# Designing a nanobody against the nuclease YqgF

The target is the pre-16S rRNA-processing nuclease YqgF from an Armatimonadota bacterium.

Target sequence: MKTPATALAIDPGNAKCGLAVVERDGKKVRLLHGEIVNTETLRQRLEELAQDFEFDQVILGNGTTFRAVHEIVLEALPGKAIIVVDERDTSILARERYWEYHPRRGWRRLLPSSLQVPPEPVDHYVALILAERALLPD

Starting nanobody, numbered sequentially like the target: QVQLQESGGGLVQAGGSLRLSCAASGTNFIFSLMGWYRQAPGKERELVAGITIFGSTKYADSVKSRFTISRDNAKNTVYLQMNSLKPEDTAVYYCAASNTATGPYSYWGQGTQVTVSS

Modelled complex:
Amino acid sequence: MKTPATALAIDPGNAKCGLAVVERDGKKVRLLHGEIVNTETLRQRLEELAQDFEFDQVILGNGTTFRAVHEIVLEALPGKAIIVVDERDTSILARERYWEYHPRRGWRRLLPSSLQVPPEPVDHYVALILAERALLPD
Amino acid sequence: QVQLQESGGGLVQAGGSLRLSCAASGTNFIFSLMGWYRQAPGKERELVAGITIFGSTKYADSVKSRFTISRDNAKNTVYLQMNSLKPEDTAVYYCAASNTATGPYSYWGQGTQVTVSS
């Protein structure tokens, strides 16, 4: 039985992609599943996610490898709508979102989140931001 | 709110040229499909030309070789260069866009009048 979802969002990259399976709940987008995957194995992972989650659309950022990843999505997920979203400034927003999910501790609480680099990759939070851009009226 | 705004329409003599533009605003989408439709008085709306996000084009037979569609993805803008215009090209021209490469077109402009006098 597949978990209901609204969309799968992808932050395309040369070596790795951020993935976010999301559900729209009114004016908010909830992250159901986030992961970072090697681009070389992206096709297989997309096919697996489609077996676990029920979604009818893929949200894809327009980054440098966007064309190559777009082709992978067409092959892996035939029949899913592909929605392309502008990804300018998503890195800054993803860093802020990381800290919402990973509250800072100790001395880090004394500095603005916009000035701190997360200690781990945030590609799947970039994907979440792309989903918000596509799914929320603005 | 997504808005498509056409410009470049007007009155032109037969054999002349016009260039239509359509800019998308109020959106983070980069449309997978953009195109132009037209509707003459008493006629059904018809596709004139379409172009995908990767640049593949399609034309109605009646305008093939005379009209050229192009787009600028960075500006989210689509263009229609109309050469060798005929009175039969007189119509309201509508910009249309879709988030999917296969359609249907979900976003429409208000239209711009093109009038070709003999």
């Amino acid at each position: 039985m597949k978990t209901p979802a609204t969309a799968l969002a992808i932050d395309p990259g040369n070596a790795k992609c951020g993935l976010a399976v999301v559900e729209r709940d009114g004016k908010k987008v909830r992250l159901l599943h986030g992961e970072i995957v090697n681009t070389e194995t992206l096709r297989q992972r997309l096919e697996e996610l489609a077996q676990d989650f029920e979604f009818d659309q893929v949200i894809l950022g327009n980054g440098t490898t966007f064309r190559a990843v777009h082709e992978i999505v067409l092959e892996a997920l035939p029949g899913k709508a592909i929605i392309v979203v502008d990804e300018r400034d998503t890195s800054i927003l993803a860093r802020e979102r990381y800290w919402e999910y990973h509250p800072r501790r100790g001395w880090r609480r004394l500095l603005p989140s916009s000035l701190q680099v997360p200690p781990e990759p945030v590609d799947h939070y970039v994907a979440l931001i792309l989903a918000e851009r596509a799914l929320l009226p603005d | 709110q997504v808005q498509l705004q056409e410009s470049g329409g007007g009155l032109v003599q037969a054999g002349g040229s016009l260039r239509l533009s359509c800019a998308a605003s109020g959106t983070n989408f980069i449309f997978s499909l953009m195109g132009w439709y037209r509707q003459a008085p008493g006629k059904e709306r018809e596709l004139v030309a379409g172009i995908t996000i990767f640049g593949s084009t399609k034309y109605a037979d009646s305008v093939k070789s005379r009209f050229t569609i192009s787009r600028d993805n960075a500006k989210n803008t689509v263009y229609l260069q109309m050469n060798s215009l005929k009175p039969e090209d007189t119509a309201v021209y509508y910009c249309a866009a879709s988030n999917t490469a296969t359609g249907p077109y979900s976003y429409w402009g208000q239209g711009t009048q093109v009038t070709v006098s003999s």

Every structure and every change in binding described here comes from computation, not from measurement.

## Round 1: N28F

Q: What happens when Asn28, in the nanobody's CDR1 loop, becomes phenylalanine?

A: The variant far outperforms the starting design in silico and becomes the incumbent, the design to beat. Both residues form a backbone-to-backbone hydrogen bond with the target's Asp86 and rest against its Arg133. Since the partners are unchanged, the gain may come from a larger, less polar side chain covering the arginine better.

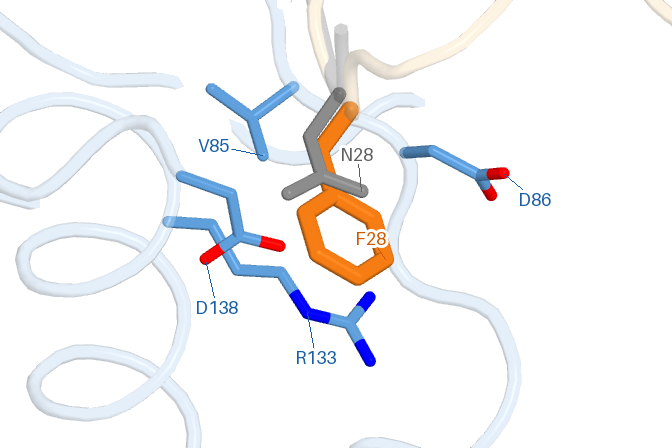
N28F beside the target's Asp86 and Arg133, with the old side chain gray, the new one orange and target residues blue. Dashes in these pictures mark polar contacts in a single prediction; the description keeps to bonds found in a majority of the models.

## Round 2: F28Y and F54N

Q: How does tyrosine at 28 fare together with asparagine at 54, in CDR2?

A: Predicted binding is much weaker, so the incumbent stays. Tyr28 keeps the contacts of Phe28. Phe54, however, lay against Phe66, Arg67 and His70 on a target helix, whereas Asn54 offers only a hydrogen bond to His70. The lost packing is the likelier cause, though neither mutation is tested alone.

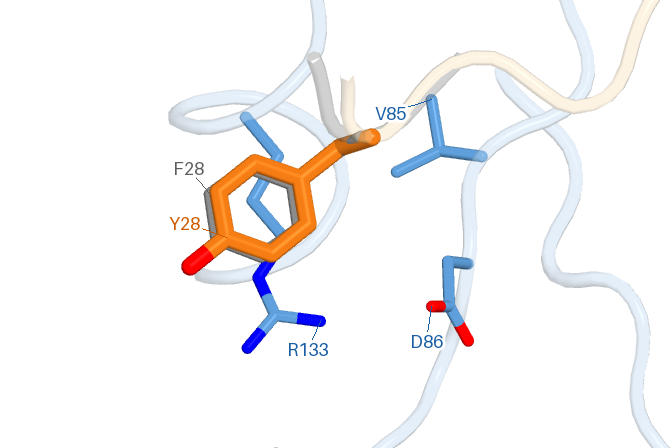
F28Y near the target's Val85, Asp86 and Arg133.

## Round 3: F29L and I30M

Q: What comes of placing leucine and methionine side by side in CDR1?

A: The pair is predicted to be deleterious and is dropped. Phe29 sat against the target's Ile83 and Ala134, while Leu29 only grazes these and the neighboring Val84 and Val85. Met30 retains what Ile30 had, packing with the target's Asn62, Val84 and Asp86 and a backbone hydrogen bond to Val84, and also reaches Val85. A looser fit at 29 may outweigh that addition.

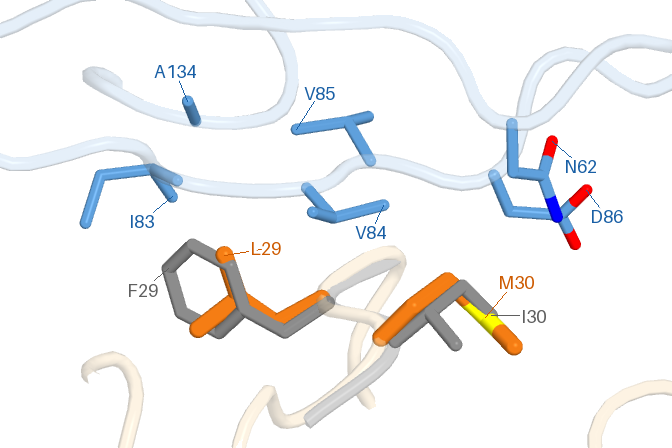
F29L and I30M among the target's Asn62, Ile83, Val84, Val85, Asp86 and Ala134.

## Round 4: F29W and F54W

Q: How does the design respond when these two phenylalanines become tryptophans?

A: Predicted affinity is far lower, and both phenylalanines stay. The tryptophans keep the same packing partners, and Trp29 adds a hydrogen bond to the backbone of the target's Ala134. The nanobody's Ala74 backbone also gains one to the target's Arg88. These contacts do not explain the loss, although one or both larger rings may fit awkwardly.

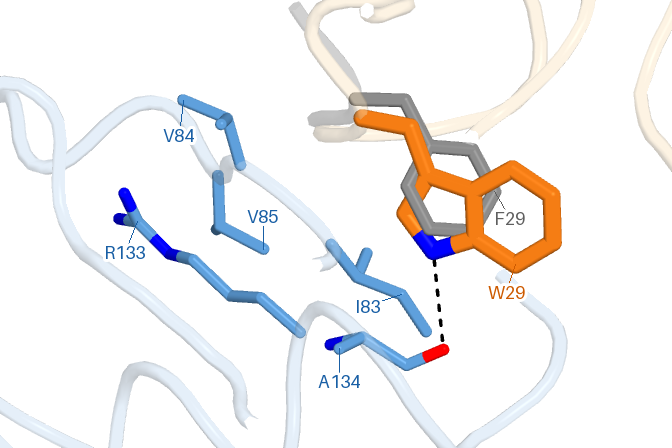
F29W near the target's Ile83, Arg133 and Ala134.

## Round 5: I30D

Q: What does a negative charge do at CDR1 position 30?

A: This variant underperforms badly in silico and is discarded. It yields no reliable bound structure, so its contacts are unknown. Aspartate would replace a hydrophobic side chain beside the target's Val84 and bring like charge close to its Asp86, and either could be costly.

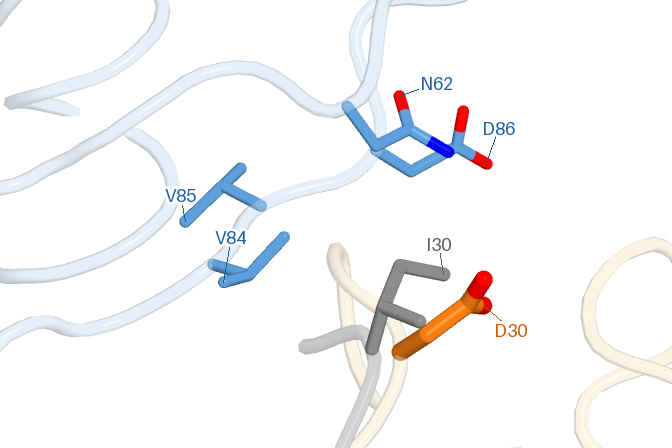
I30D, overlaid on the incumbent's pose, near the target's Asn62, Val84 and Asp86.

## Round 6: I53F

Q: What is the effect of an aromatic ring at CDR2 position 53?

A: It is predicted to be strongly deleterious, and Ile53 stays. Isoleucine touches both Phe66 on the target's helix and Val84 on its strand, but here Phe53 touches only Phe66. The compact, branched side chain probably fits between the two better than a flat ring.

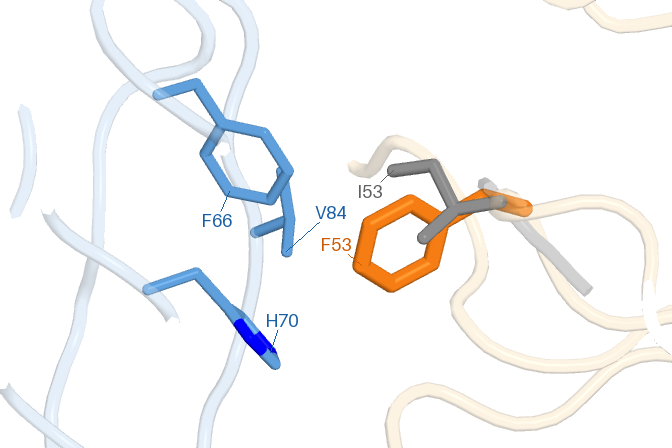
I53F with the target's Phe66, His70 and Val84.

## Round 7: F28M and F29I

Q: What follows from exchanging two adjacent CDR1 rings for methionine and isoleucine?

A: Predicted binding is stronger, and this variant becomes the incumbent. Met28 preserves the backbone hydrogen bond to the target's Asp86 and the contact with Arg133, and now packs against Asp86 too. Ile29 takes over the ring's contacts with the target's Ile83 and Ala134. The nanobody's Ile30 loses its packing with Val84 but keeps the backbone bond.

Neither position appears to need an aromatic ring. Flexible methionine may settle more closely against the target, but the gain cannot be assigned to either mutation alone.

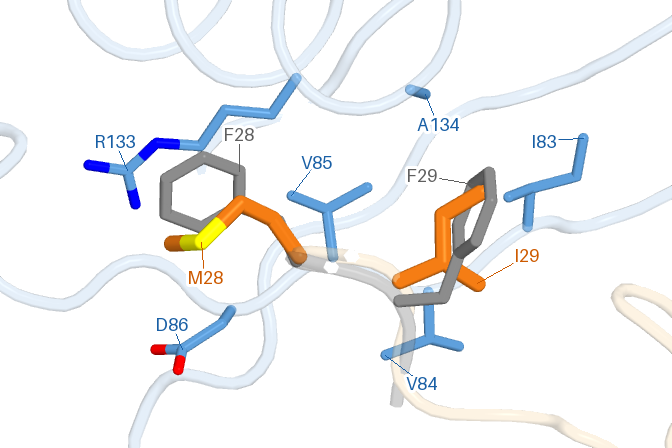
F28M and F29I beside the target's Ile83, Asp86, Arg133 and Ala134.

## Round 8: I30W

Q: How does tryptophan compare with isoleucine at position 30?

A: Predicted affinity falls sharply, so Ile30 is retained. Trp30 keeps the contact with the target's Asn62 and the backbone bond to Val84. It also packs on Val84 and trades packing against Asp86 for a hydrogen bond. Nothing here clearly accounts for the drop, though such bulk could strain the loop where it meets the target's strand.

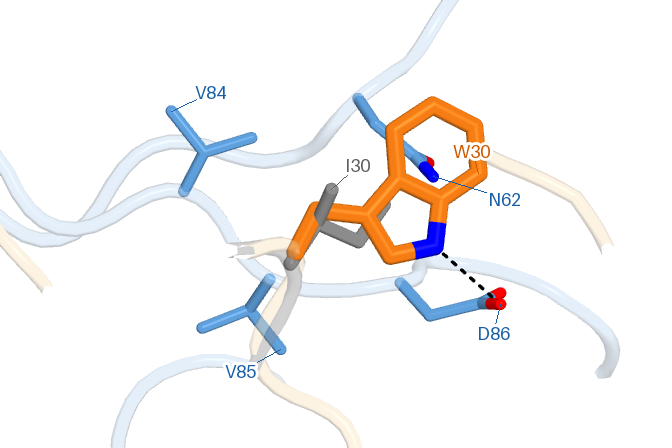
I30W among the target's Asn62, Val84, Val85 and Asp86.

## Round 9: I29L

Q: What happens when Ile29 is swapped for its isomer, leucine?

A: The variant falls far short of the incumbent in silico and is set aside. Leu29 still meets the target's Ile83 and Ala134, and the nanobody's Ile30 regains its packing with Val84, so the contacts alone give no reason. Leucine branches one carbon farther from the backbone, which suggests that shape matters here as well as hydrophobicity. Leucine also featured in the loss in round 3.

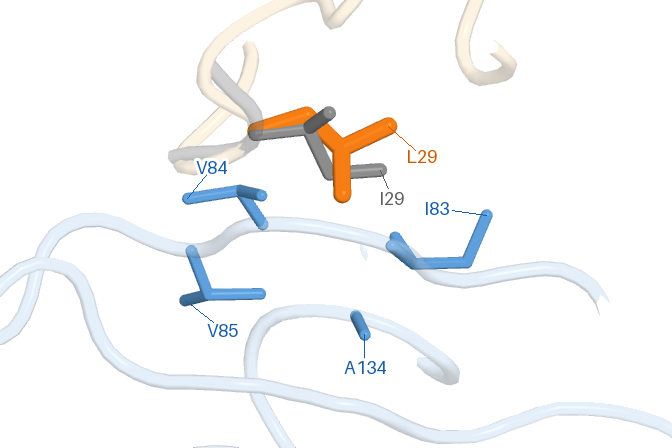
I29L near the target's Ile83, Val85 and Ala134.

## Round 10: I53F and F54L

Q: What if the CDR2 ring moves to position 53, with leucine at 54?

A: Binding is predicted to be much weaker, and the incumbent holds. This time Phe53 reaches both Phe66 and Val84 of the target, while Leu54 keeps Phe66 and Arg67 but loses His70. Both mutations may contribute. Phe53 already did poorly alone, and the lost Val84 contact seen then may not be its only drawback.

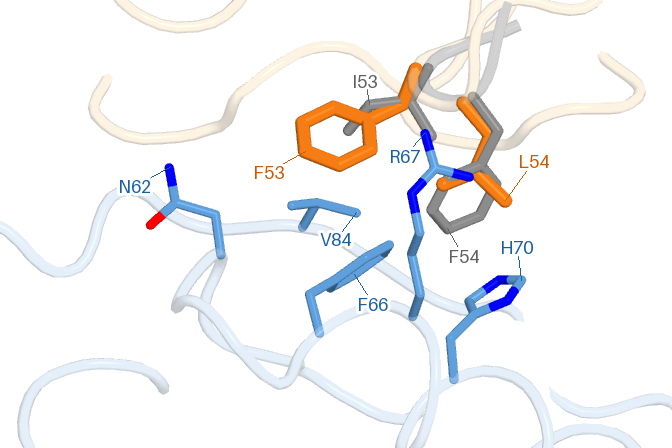
I53F and F54L with the target's Phe66, Arg67, His70 and Val84.

## Round 11: I29Y and F54E

Q: How do tyrosine in CDR1 and glutamate in CDR2 fare together?

A: They are predicted to be highly deleterious and are not kept. The complex cannot be modelled with confidence, leaving no contacts to compare. Tyrosine would bring bulk and a hydroxyl toward the target's nonpolar Ile83 and Ala134, while glutamate would remove the ring that covers its helix. Either could be responsible.

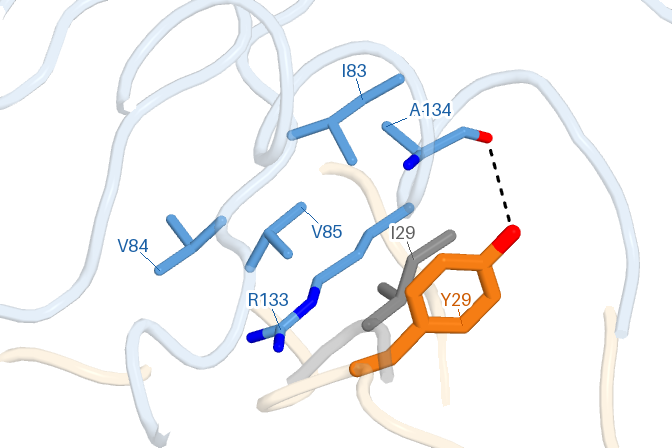
I29Y near the target's Ile83, Arg133 and Ala134.

## Round 12: I29M and F54E

Q: What is the result when that glutamate is paired with methionine at 29?

A: Predicted affinity is again far below the incumbent's, which stays, and again no dependable pose emerges. The shared Glu54 is the natural suspect, since a possible salt bridge to the target's Arg67 might not repay the lost ring. Both variants also give up Ile29, however, so the cause remains open.

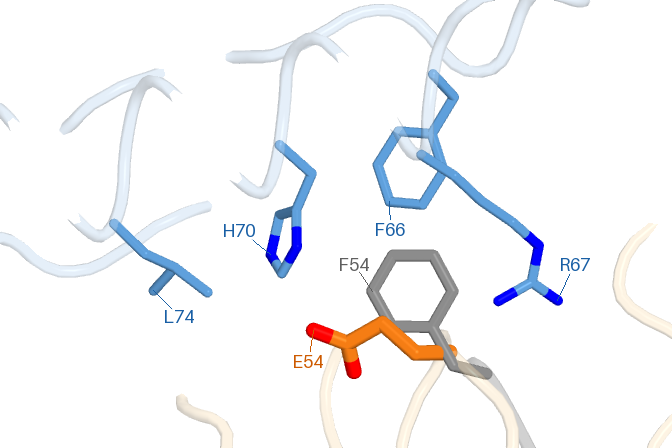
F54E beside the target's Phe66, Arg67 and His70.

## Round 13: T27V and N99L

Q: What happens when polar residues in CDR1 and CDR3 become hydrophobic?

A: The variant underperforms by a wide margin in silico, so both polar residues remain. In the incumbent, Thr27 has no lasting contact with the target, and Asn99 only brushes its Ile82 and Ile83. The variant's binding geometry is too uncertain to interpret. One or both original residues may help shape the nanobody's loops.

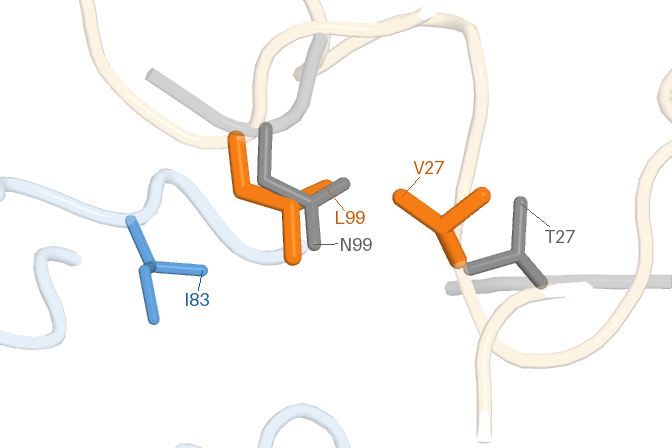
T27V and N99L, shown with the target's Ile83.

## Round 14: G26A and F54L

Q: How does leucine at 54 fare alongside alanine at CDR1 position 26?

A: Predicted binding is weaker, and neither mutation is adopted. Ala26 loses the faint contact that glycine had with the target's Asp138. Leu54 packs on the target's Phe66 and Arg67 and adds a backbone hydrogen bond to Arg67, but once more misses His70. Incomplete coverage of the helix is a plausible cause, though alanine may contribute.

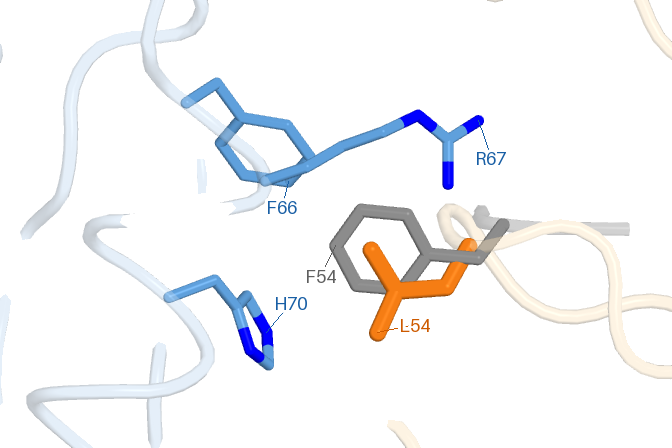
F54L against the target's Phe66, Arg67 and His70.

## Round 15: F54D

Q: What does aspartate at 54 do on its own?

A: It is predicted to be severely deleterious, so Phe54 stays. Asp54 makes only glancing contact with the target's Arg67 and loses Phe66 and His70 altogether. Despite the arginine's positive charge, this surface seems to favor broad packing over a short acidic side chain, which supports the suspicion about Glu54.

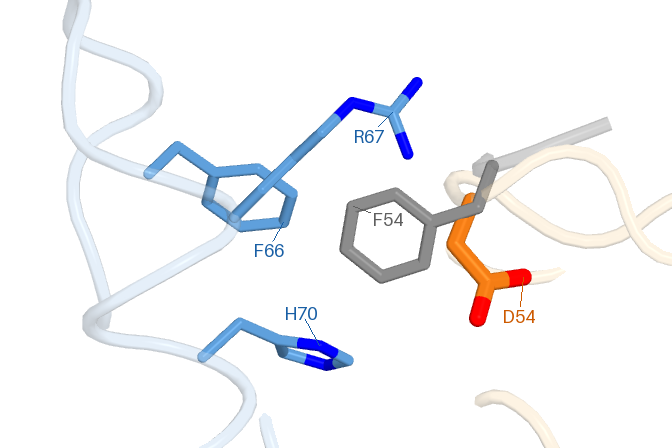
F54D near the target's Phe66, Arg67 and His70.

## Round 16: F54I

Q: How does isoleucine compare with phenylalanine at 54?

A: Predicted affinity is lower, and the incumbent is unchanged. Ile54 touches the target's His70 and forms a backbone hydrogen bond to Arg67, but no longer packs against Phe66 or Arg67. Like leucine, it covers only part of the patch, which probably explains why phenylalanine does better.

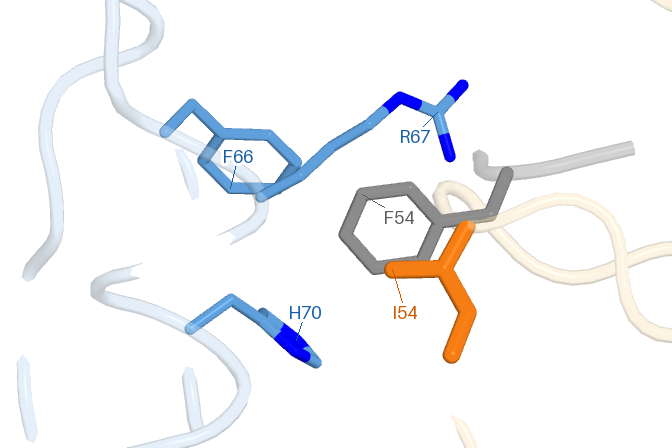
F54I with the target's Phe66, Arg67 and His70.

## The resulting design

The best design comes from round 7 and differs from the start by N28M and F29I. It far outperforms the starting nanobody in silico, and its interface is predicted with confidence.

Final sequence: QVQLQESGGGLVQAGGSLRLSCAASGTMIIFSLMGWYRQAPGKERELVAGITIFGSTKYADSVKSRFTISRDNAKNTVYLQMNSLKPEDTAVYYCAASNTATGPYSYWGQGTQVTVSS

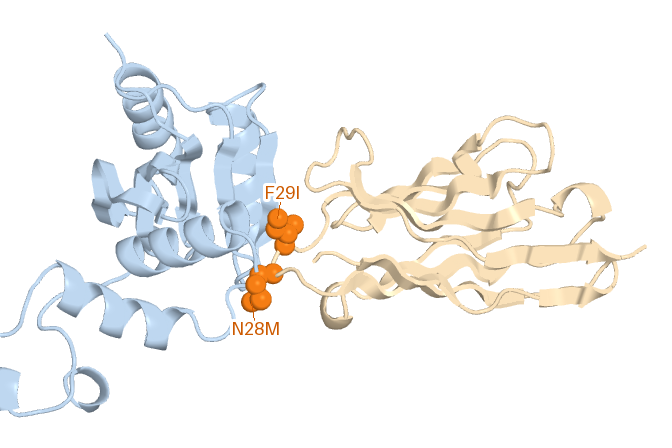
The whole final complex, with the target pale blue, the nanobody pale orange and side chains that differ from the start as orange spheres.

## What this target wants from a binder

The predictions favor five hydrophobic nanobody residues, at 28 to 30 in CDR1 and 53 and 54 in CDR2, with the backbones of 28 and 30 hydrogen-bonded to the target's Asp86 and Val84.

In CDR1, they favor methionine or phenylalanine over asparagine at 28, against the target's Arg133. At 29, facing its Ile83 and Ala134, isoleucine does well in combination with Met28, whereas leucine does not. Position 30 prefers isoleucine to aspartate or tryptophan.

In CDR2, they favor isoleucine over phenylalanine at 53, between the target's Phe66 and Val84. At 54 they favor phenylalanine, spanning the target's Phe66, Arg67 and His70, since every variant that replaces it does worse.

The predictions argue against acidic side chains at 30 and 54, tryptophan in place of a well-fitting smaller residue, and making 27 and 99 hydrophobic together. Side-chain shape appears to matter more here than extra hydrogen bonds.